# Fitting a nanobody to the strands of YabP

A site made mostly of β-strands poses a mixed chemical problem. Exposed backbone groups need hydrogen-bond partners, hydrophobic side chains need cover, and the charged residues among them need water or an opposite charge. The target here, the sporulation protein YabP from Clostridia, presents such a site, and the binder is a 119-residue nanobody (VHH). All structures and binding outcomes below are computed, and none has been measured.

Target sequence: MEDKRFVQKGTKPHNVSIENREKMSITGVVNVISFDEESVIVETEMGILTVRGQGLHINKLNLDEGQVSLDGEIINLNYSEKGGLVSKSGGFISRMFR

Starting nanobody: DVQLVESGGGLVQAGGSLRLSCAASGFSVGDYLMYWGRQAPGKGREWVSGILPGNGRTAYASSVKGRFTISRDNAKNTLYLQMNNLKPEDTALYYCAKVPDSPRSGNYWGQGTQVTVSS

Residues are numbered sequentially along each chain, not by an antibody scheme. Each trial makes one or more replacements in the reference, meaning the best design so far, and is compared with it.

## 1. N55G and R57L

Together, N55G and R57L in CDR2 rank far lower than the starting design. In the reference, binder Arg57 hydrogen-bonds to the backbone of target Ile33 and lies against Ser34, while binder Asn55 grazes target Asn31 and Val32. The variant has no reliable predicted placement, and this trial alone cannot say which replacement is responsible.

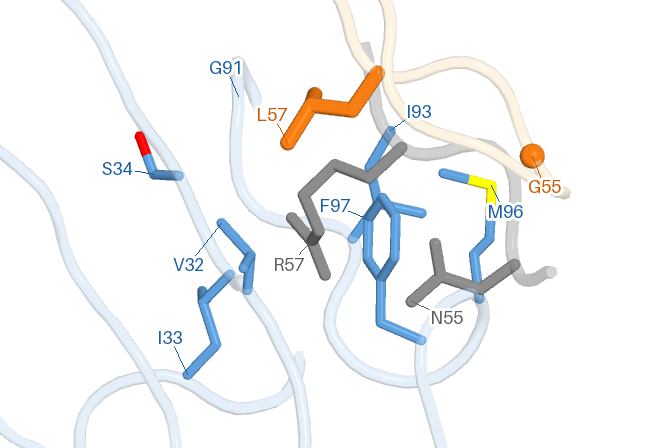
R57L and N55G near target Val32, Ile33 and Ser34, with old side chains in gray, new ones in orange and target residues in blue. These views use one predicted model apiece and draw its polar contacts as dashes; the description keeps to bonds found in a majority of the models.

## 2. L52Y

L52Y comes out far behind in the prediction. Leu52, in the binder's CDR2, rests on the hydrophobic side chains of target Val32 and Phe35. With tyrosine, the model cannot settle on a binding mode. A long, rigid ring with a polar tip may not fit the space that leucine fills.

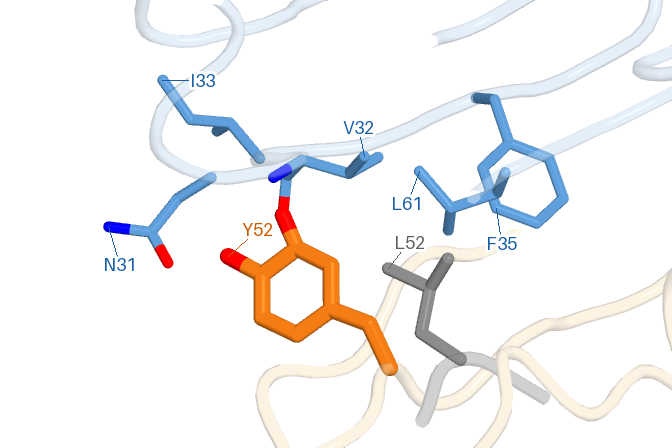
L52Y with target Asn31, Val32, Ile33, Phe35 and Leu61.

## 3. A59L

The CDR2 replacement A59L ranks far lower. The methyl group of binder Ala59 sits against target Phe35, whereas the leucine variant yields no trustworthy complex. Both side chains are hydrophobic, so size is the likelier problem.

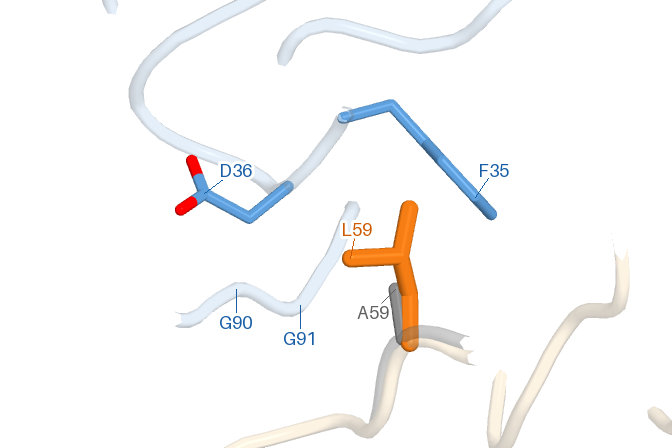
A59L, with the variant overlaid on the earlier design's pose, near target Phe35 and Asp36.

## 4. L52V

With L52V, the design falls far behind the reference. Binder Leu52 reaches target Val32 and Phe35, but the valine variant cannot be placed with confidence. Valine is shorter and branches closer to the backbone. Taken with the tyrosine result, this suggests that shape matters here as well as hydrophobicity.

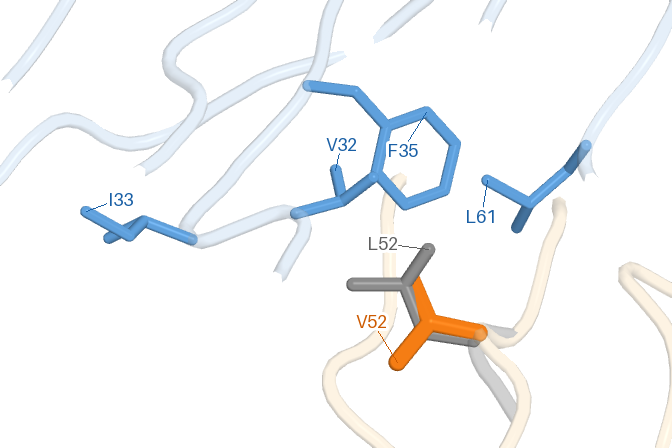
L52V, overlaid on the earlier design's pose, with target Val32, Ile33, Phe35 and Leu61.

## 5. R57L

R57L alone ranks higher and becomes part of the reference. Binder position 57 gives up its hydrogen bond to the backbone of target Ile33 and its contact with Ser34. The pose shifts, and leucine settles against target Phe35. Covering that ring plausibly outweighs the lost polar contact.

The result also implicates N55G in trial 1, at least alongside Leu57, perhaps because glycine loosens the loop.

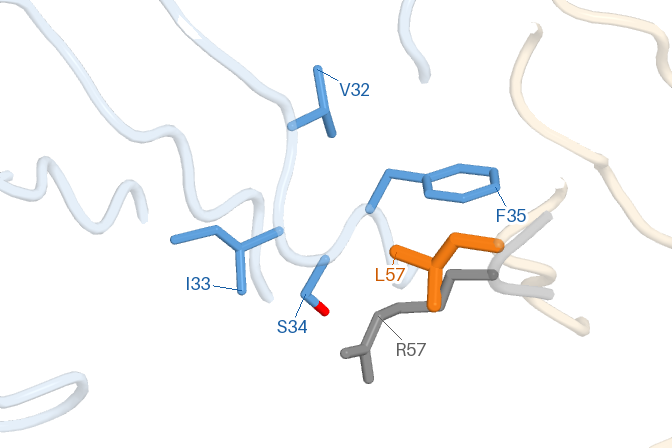
R57L beside target Val32, Ile33, Ser34 and Phe35.

## 6. R104D

R104D, in CDR3, comes out ahead and is carried forward. Neither arginine nor aspartate keeps a consistent contact with the target, so the contacts do not explain the gain. Reversing the charge could affect long-range electrostatics or the loop's conformation.

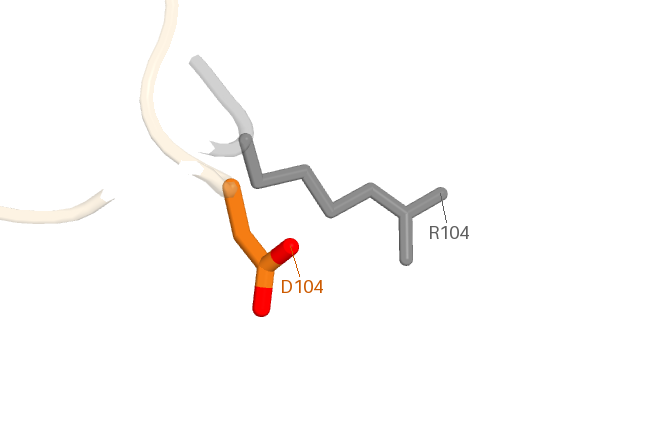
R104D, with no target residue near enough to be drawn.

## 7. L57M and V99K

Pairing L57M with V99K puts the design far behind. In the current reference, binder Leu57 lies against target Ile33 and Phe35, and Val99 in CDR3 meets target Asn59 and Lys60. No dependable pose emerges for the variant. A new lysine beside target Lys60 could be repelled, and methionine is more flexible than leucine, but their effects cannot be separated.

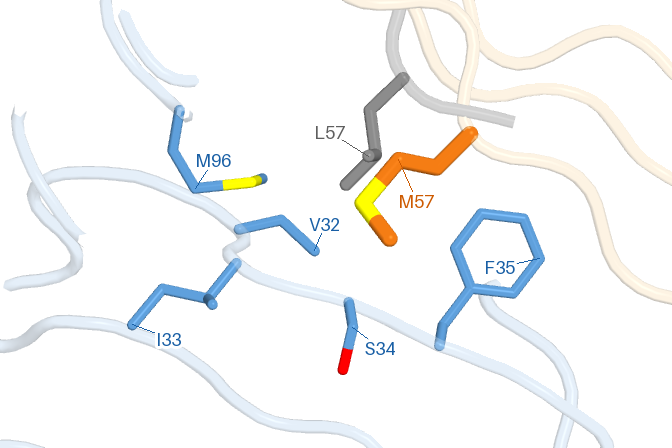
L57M with target Val32, Ile33, Ser34, Phe35 and Met96.

## 8. Y35F

Y35F ranks far below the reference. The binder's Tyr35, in CDR1, hydrogen-bonds to the backbone of target Ile58. Phenylalanine keeps the ring but lacks the hydroxyl, and the predicted complex becomes uncertain. So large an effect from so small a change suggests that this hydrogen bond helps anchor the nanobody.

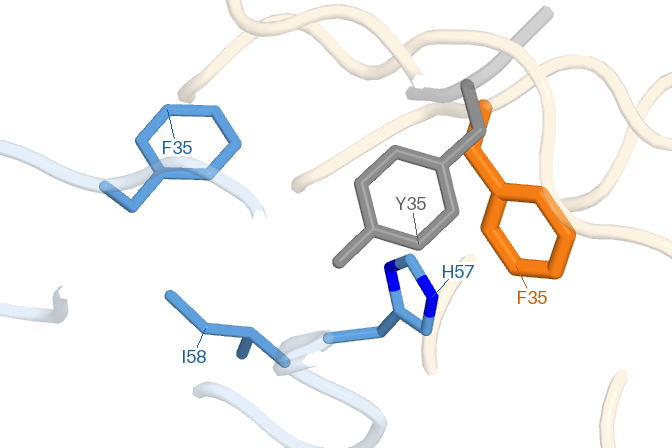
The binder's Y35F near target Phe35, His57 and Ile58.

## 9. A59W

The prediction puts A59W far behind. Where binder Ala59 touches only target Phe35, tryptophan spreads over Phe35, Asp36, Glu37 and His57 and hydrogen-bonds to the backbone of target Leu56. Binder Ser62 also gains a backbone hydrogen bond to target Glu37, while the binder's framework Trp47 loses its contact with that residue.

A wider footprint need not be a better fit. The bulky ring may disturb the packing around it.

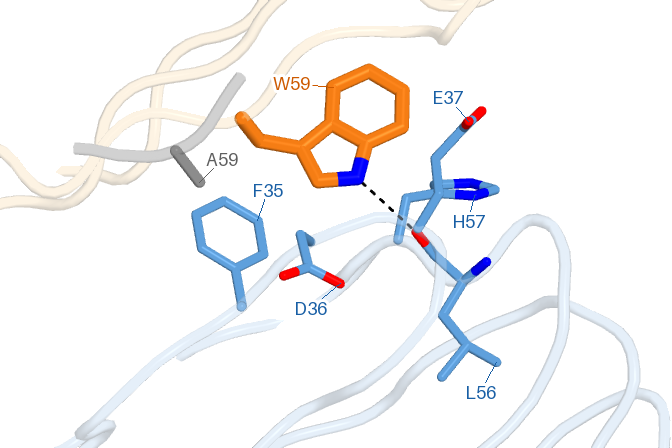
A59W among target Phe35, Asp36, Glu37, Leu56 and His57.

## 10. L52V and P103W

L52V combined with P103W ranks lower. Binder Val52 keeps leucine's contact with target Phe35 but loses Val32. In CDR3, Pro103 only brushes target Lys60, whereas tryptophan lies against Asn59, Lys60 and Ser69. The drop is milder than for L52V alone, so tryptophan may compensate in part, although the reference has also changed since trial 4.

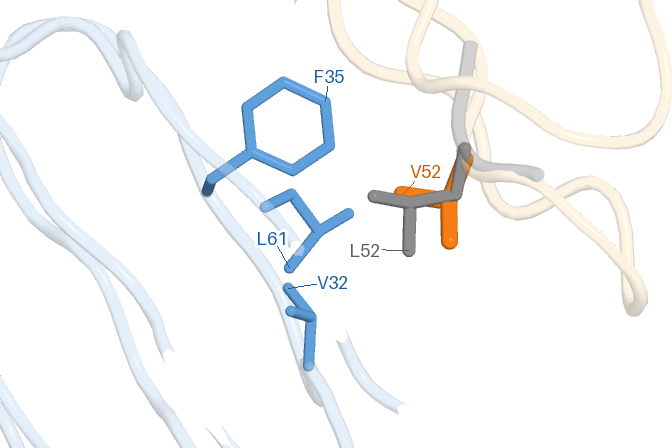
L52V with target Val32, Phe35 and Leu61.

## 11. L33V

L33V, in CDR1, comes out far behind. Binder Leu33 spans target Phe35, Ile58 and Leu61, and valine reaches only Leu61. Elsewhere, binder Ala59 picks up target Asp36, and binder Val99 loses target Lys60. Leucine's length appears necessary to fill this hydrophobic patch and keep the other loops seated.

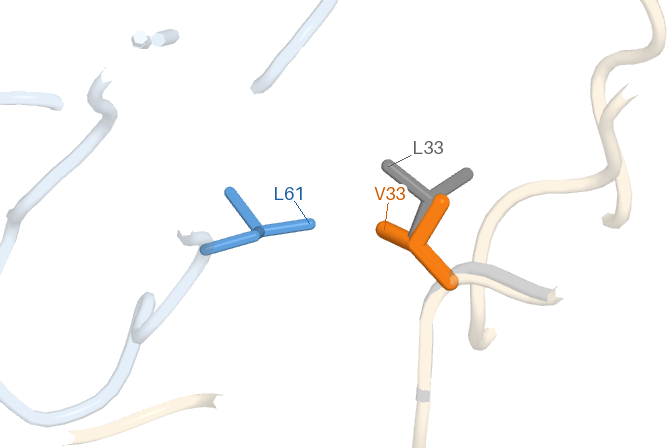
L33V beside target Leu61, with the old binder overlaid on the new pose.

## 12. D31S

D31S leaves the ranking essentially unchanged and is not carried forward. Neither aspartate nor serine at this CDR1 position makes a lasting contact with the target, which fits the neutral result.

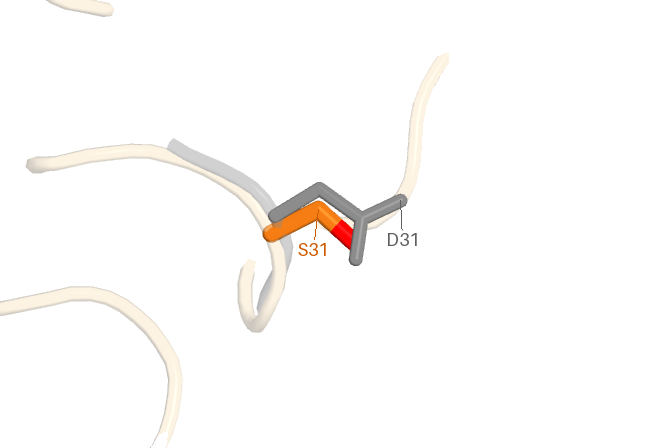
D31S, with no target residue close enough to show.

## 13. A59Q

With A59Q, the design ranks far lower. Binder Ala59 fits against target Phe35, while glutamine leaves the complex without a convincing arrangement. Aliphatic, aromatic and polar replacements have now all fallen far behind here. Each is larger than alanine, which points to limited room.

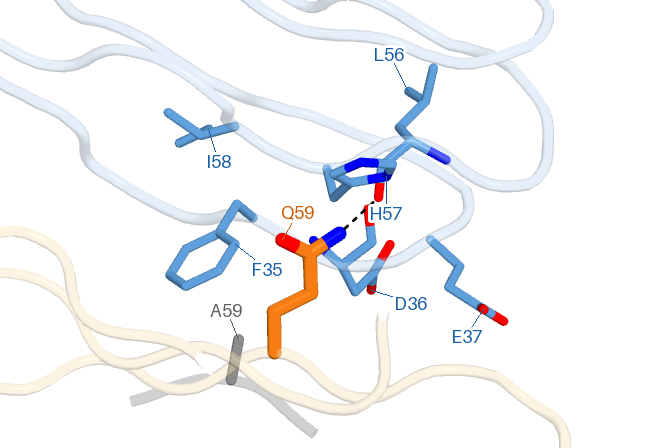
A59Q with target Phe35, Asp36, Glu37, Leu56, His57 and Ile58.

## 14. V99I

V99I lands far behind the reference. Binder Val99 contacts target Asn59 and Lys60, but isoleucine retains only Asn59, and binder Leu57 also loses target Ile33. One extra carbon in CDR3 seems enough to change how the nanobody sits, with effects reaching CDR2.

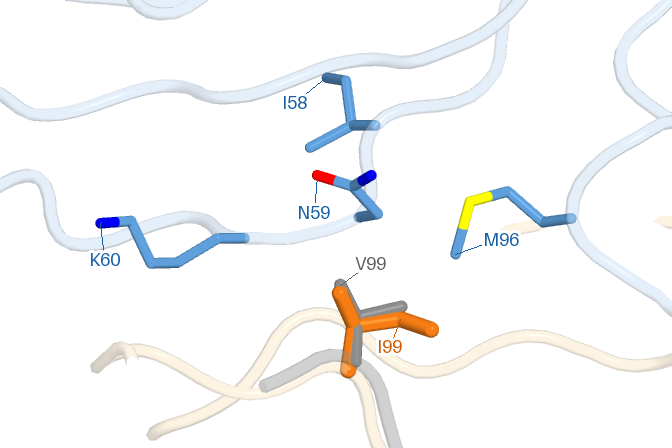
V99I near target Ile58, Asn59, Lys60 and Met96, with the old binder overlaid on the new pose.

## 15. V99D

V99D ranks far lower. Binder Val99 lies against target Asn59 and Lys60, so an aspartate could in principle pair with the lysine, yet the model finds no credible pose. In a close-fitting spot, stripping water from a carboxylate may cost more than a nearby positive charge repays.

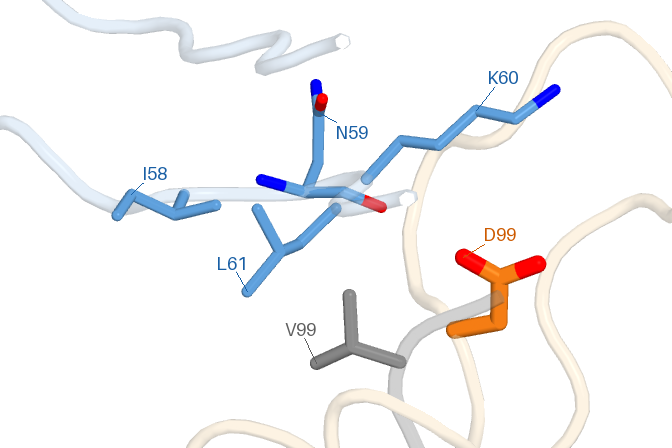
V99D with target Ile58, Asn59, Lys60 and Leu61.

## 16. L52E

The L52E variant comes out far behind. Binder Leu52 covers target Val32 and Phe35, and with glutamate the binding geometry is unresolved. Those nonpolar side chains probably offer a charge little stabilization. Larger, smaller and charged residues have all ranked below leucine here.

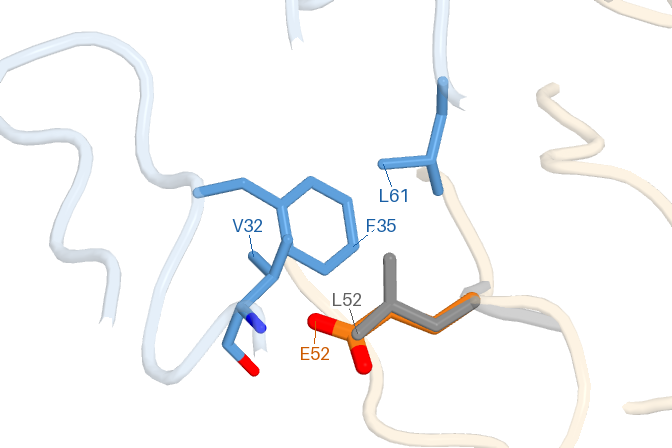
L52E, overlaid on the earlier design's pose, with target Val32, Phe35 and Leu61.

## 17. N55R and L57S

N55R and L57S together rank far lower. Binder position 55 trades a glancing contact with target Asn31 for an equally faint one with Ile33. Binder Ser57 only skims target Ile33 and Phe35, which leucine covers. Lost hydrophobic packing is a reasonable explanation, though the arginine may contribute too.

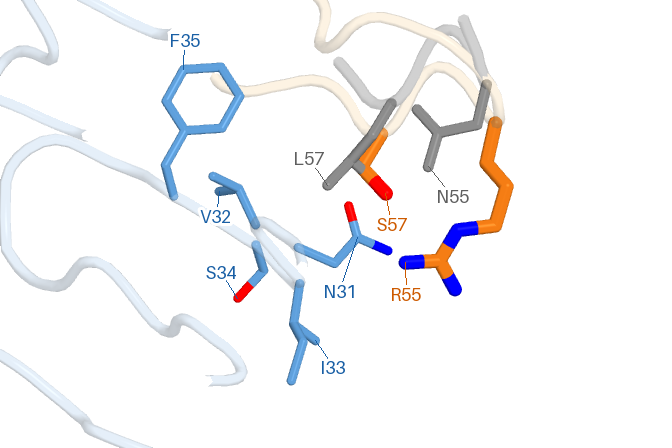
L57S and N55R along target Asn31, Val32, Ile33, Ser34 and Phe35.

## 18. S28T and P103D

S28T with P103D comes out ahead, and both replacements join the reference. Binder position 28, in CDR1, has no persistent target contact as either serine or threonine. In CDR3, Asp103 turns proline's marginal contact with target Lys60 into a salt bridge.

That charge pair is the likelier source of the gain, although neither replacement is tested alone. Compared with position 99, position 103 may let a carboxylate reach the lysine while staying hydrated.

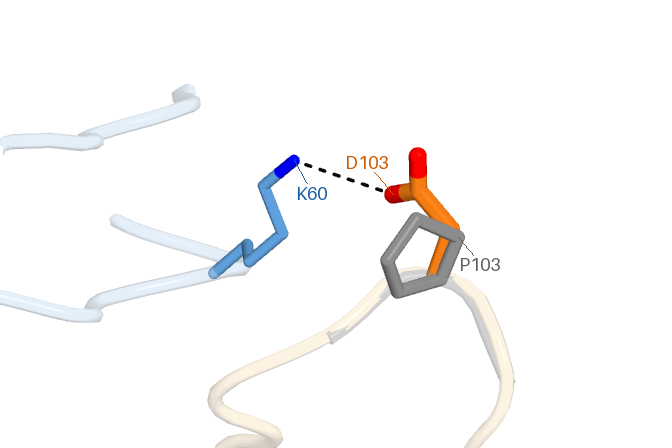
P103D beside target Lys60.

## 19. Y35V and P100D

Combining Y35V with P100D drops the design far below the reference. Binder Tyr35 hydrogen-bonds to the backbone of target Ile58, and Pro100 in CDR3 forms a main-chain hydrogen bond with the backbone of target Leu61. The variant's position on the target is uncertain. Valine lacks the hydroxyl, as phenylalanine does in trial 8, so Y35V could be enough to explain the drop. The effect of P100D itself remains unknown.

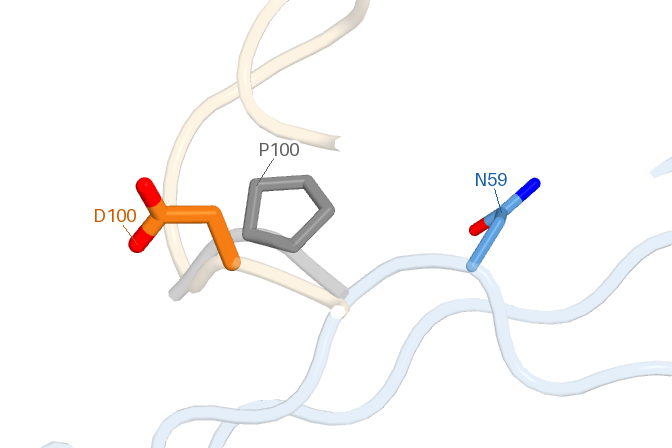
P100D near target Asn59.

## What YabP wants from a binder

The best design overall is the one from trial 18, carrying S28T, R57L, P103D and R104D. It ranks far higher than the start, and its interface is predicted with confidence.

Final nanobody: DVQLVESGGGLVQAGGSLRLSCAASGFTVGDYLMYWGRQAPGKGREWVSGILPGNGLTAYASSVKGRFTISRDNAKNTLYLQMNNLKPEDTALYYCAKVPDSDDSGNYWGQGTQVTVSS

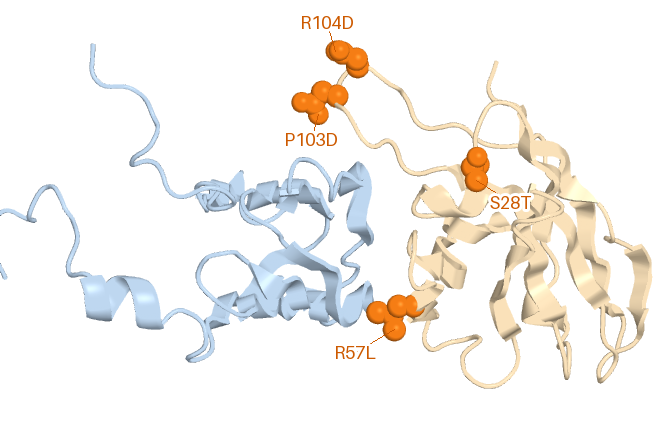
The whole final complex, with the target in pale blue, the binder in pale orange and side chains that differ from the start as orange spheres.

The predictions favor closely fitted hydrophobic cover around target Phe35. Binder Leu33 spans that ring and target Ile58 and Leu61, while binder Leu52 and Leu57 extend the cover to target Val32 and Ile33, respectively. Binder position 59 meets the same ring and does best as a small alanine. The binder's Trp47 lies against target Phe35, Glu37 and His57, and its Pro53 against target Leu61, though neither is varied here.

They also favor keeping the hydrogen bonds to the target's strands. The clearest case is the hydroxyl of binder Tyr35, which bonds to the backbone of target Ile58. The main chain of binder Pro100 and Asp101 adds bonds to target Leu61 and Asn62.

Near target Lys60, the preferred arrangement is a compact valine at binder position 99 and an aspartate at 103, with the caveat that Asp103 is only tested together with Thr28. Aspartate also ranks above arginine at binder position 104, for reasons the contacts do not show.

For predicted binding, avoid enlarging binder Ala59, shortening the interface leucines, putting tyrosine or glutamate at position 52, removing the Tyr35 hydroxyl, or adding bulk or charge at position 99.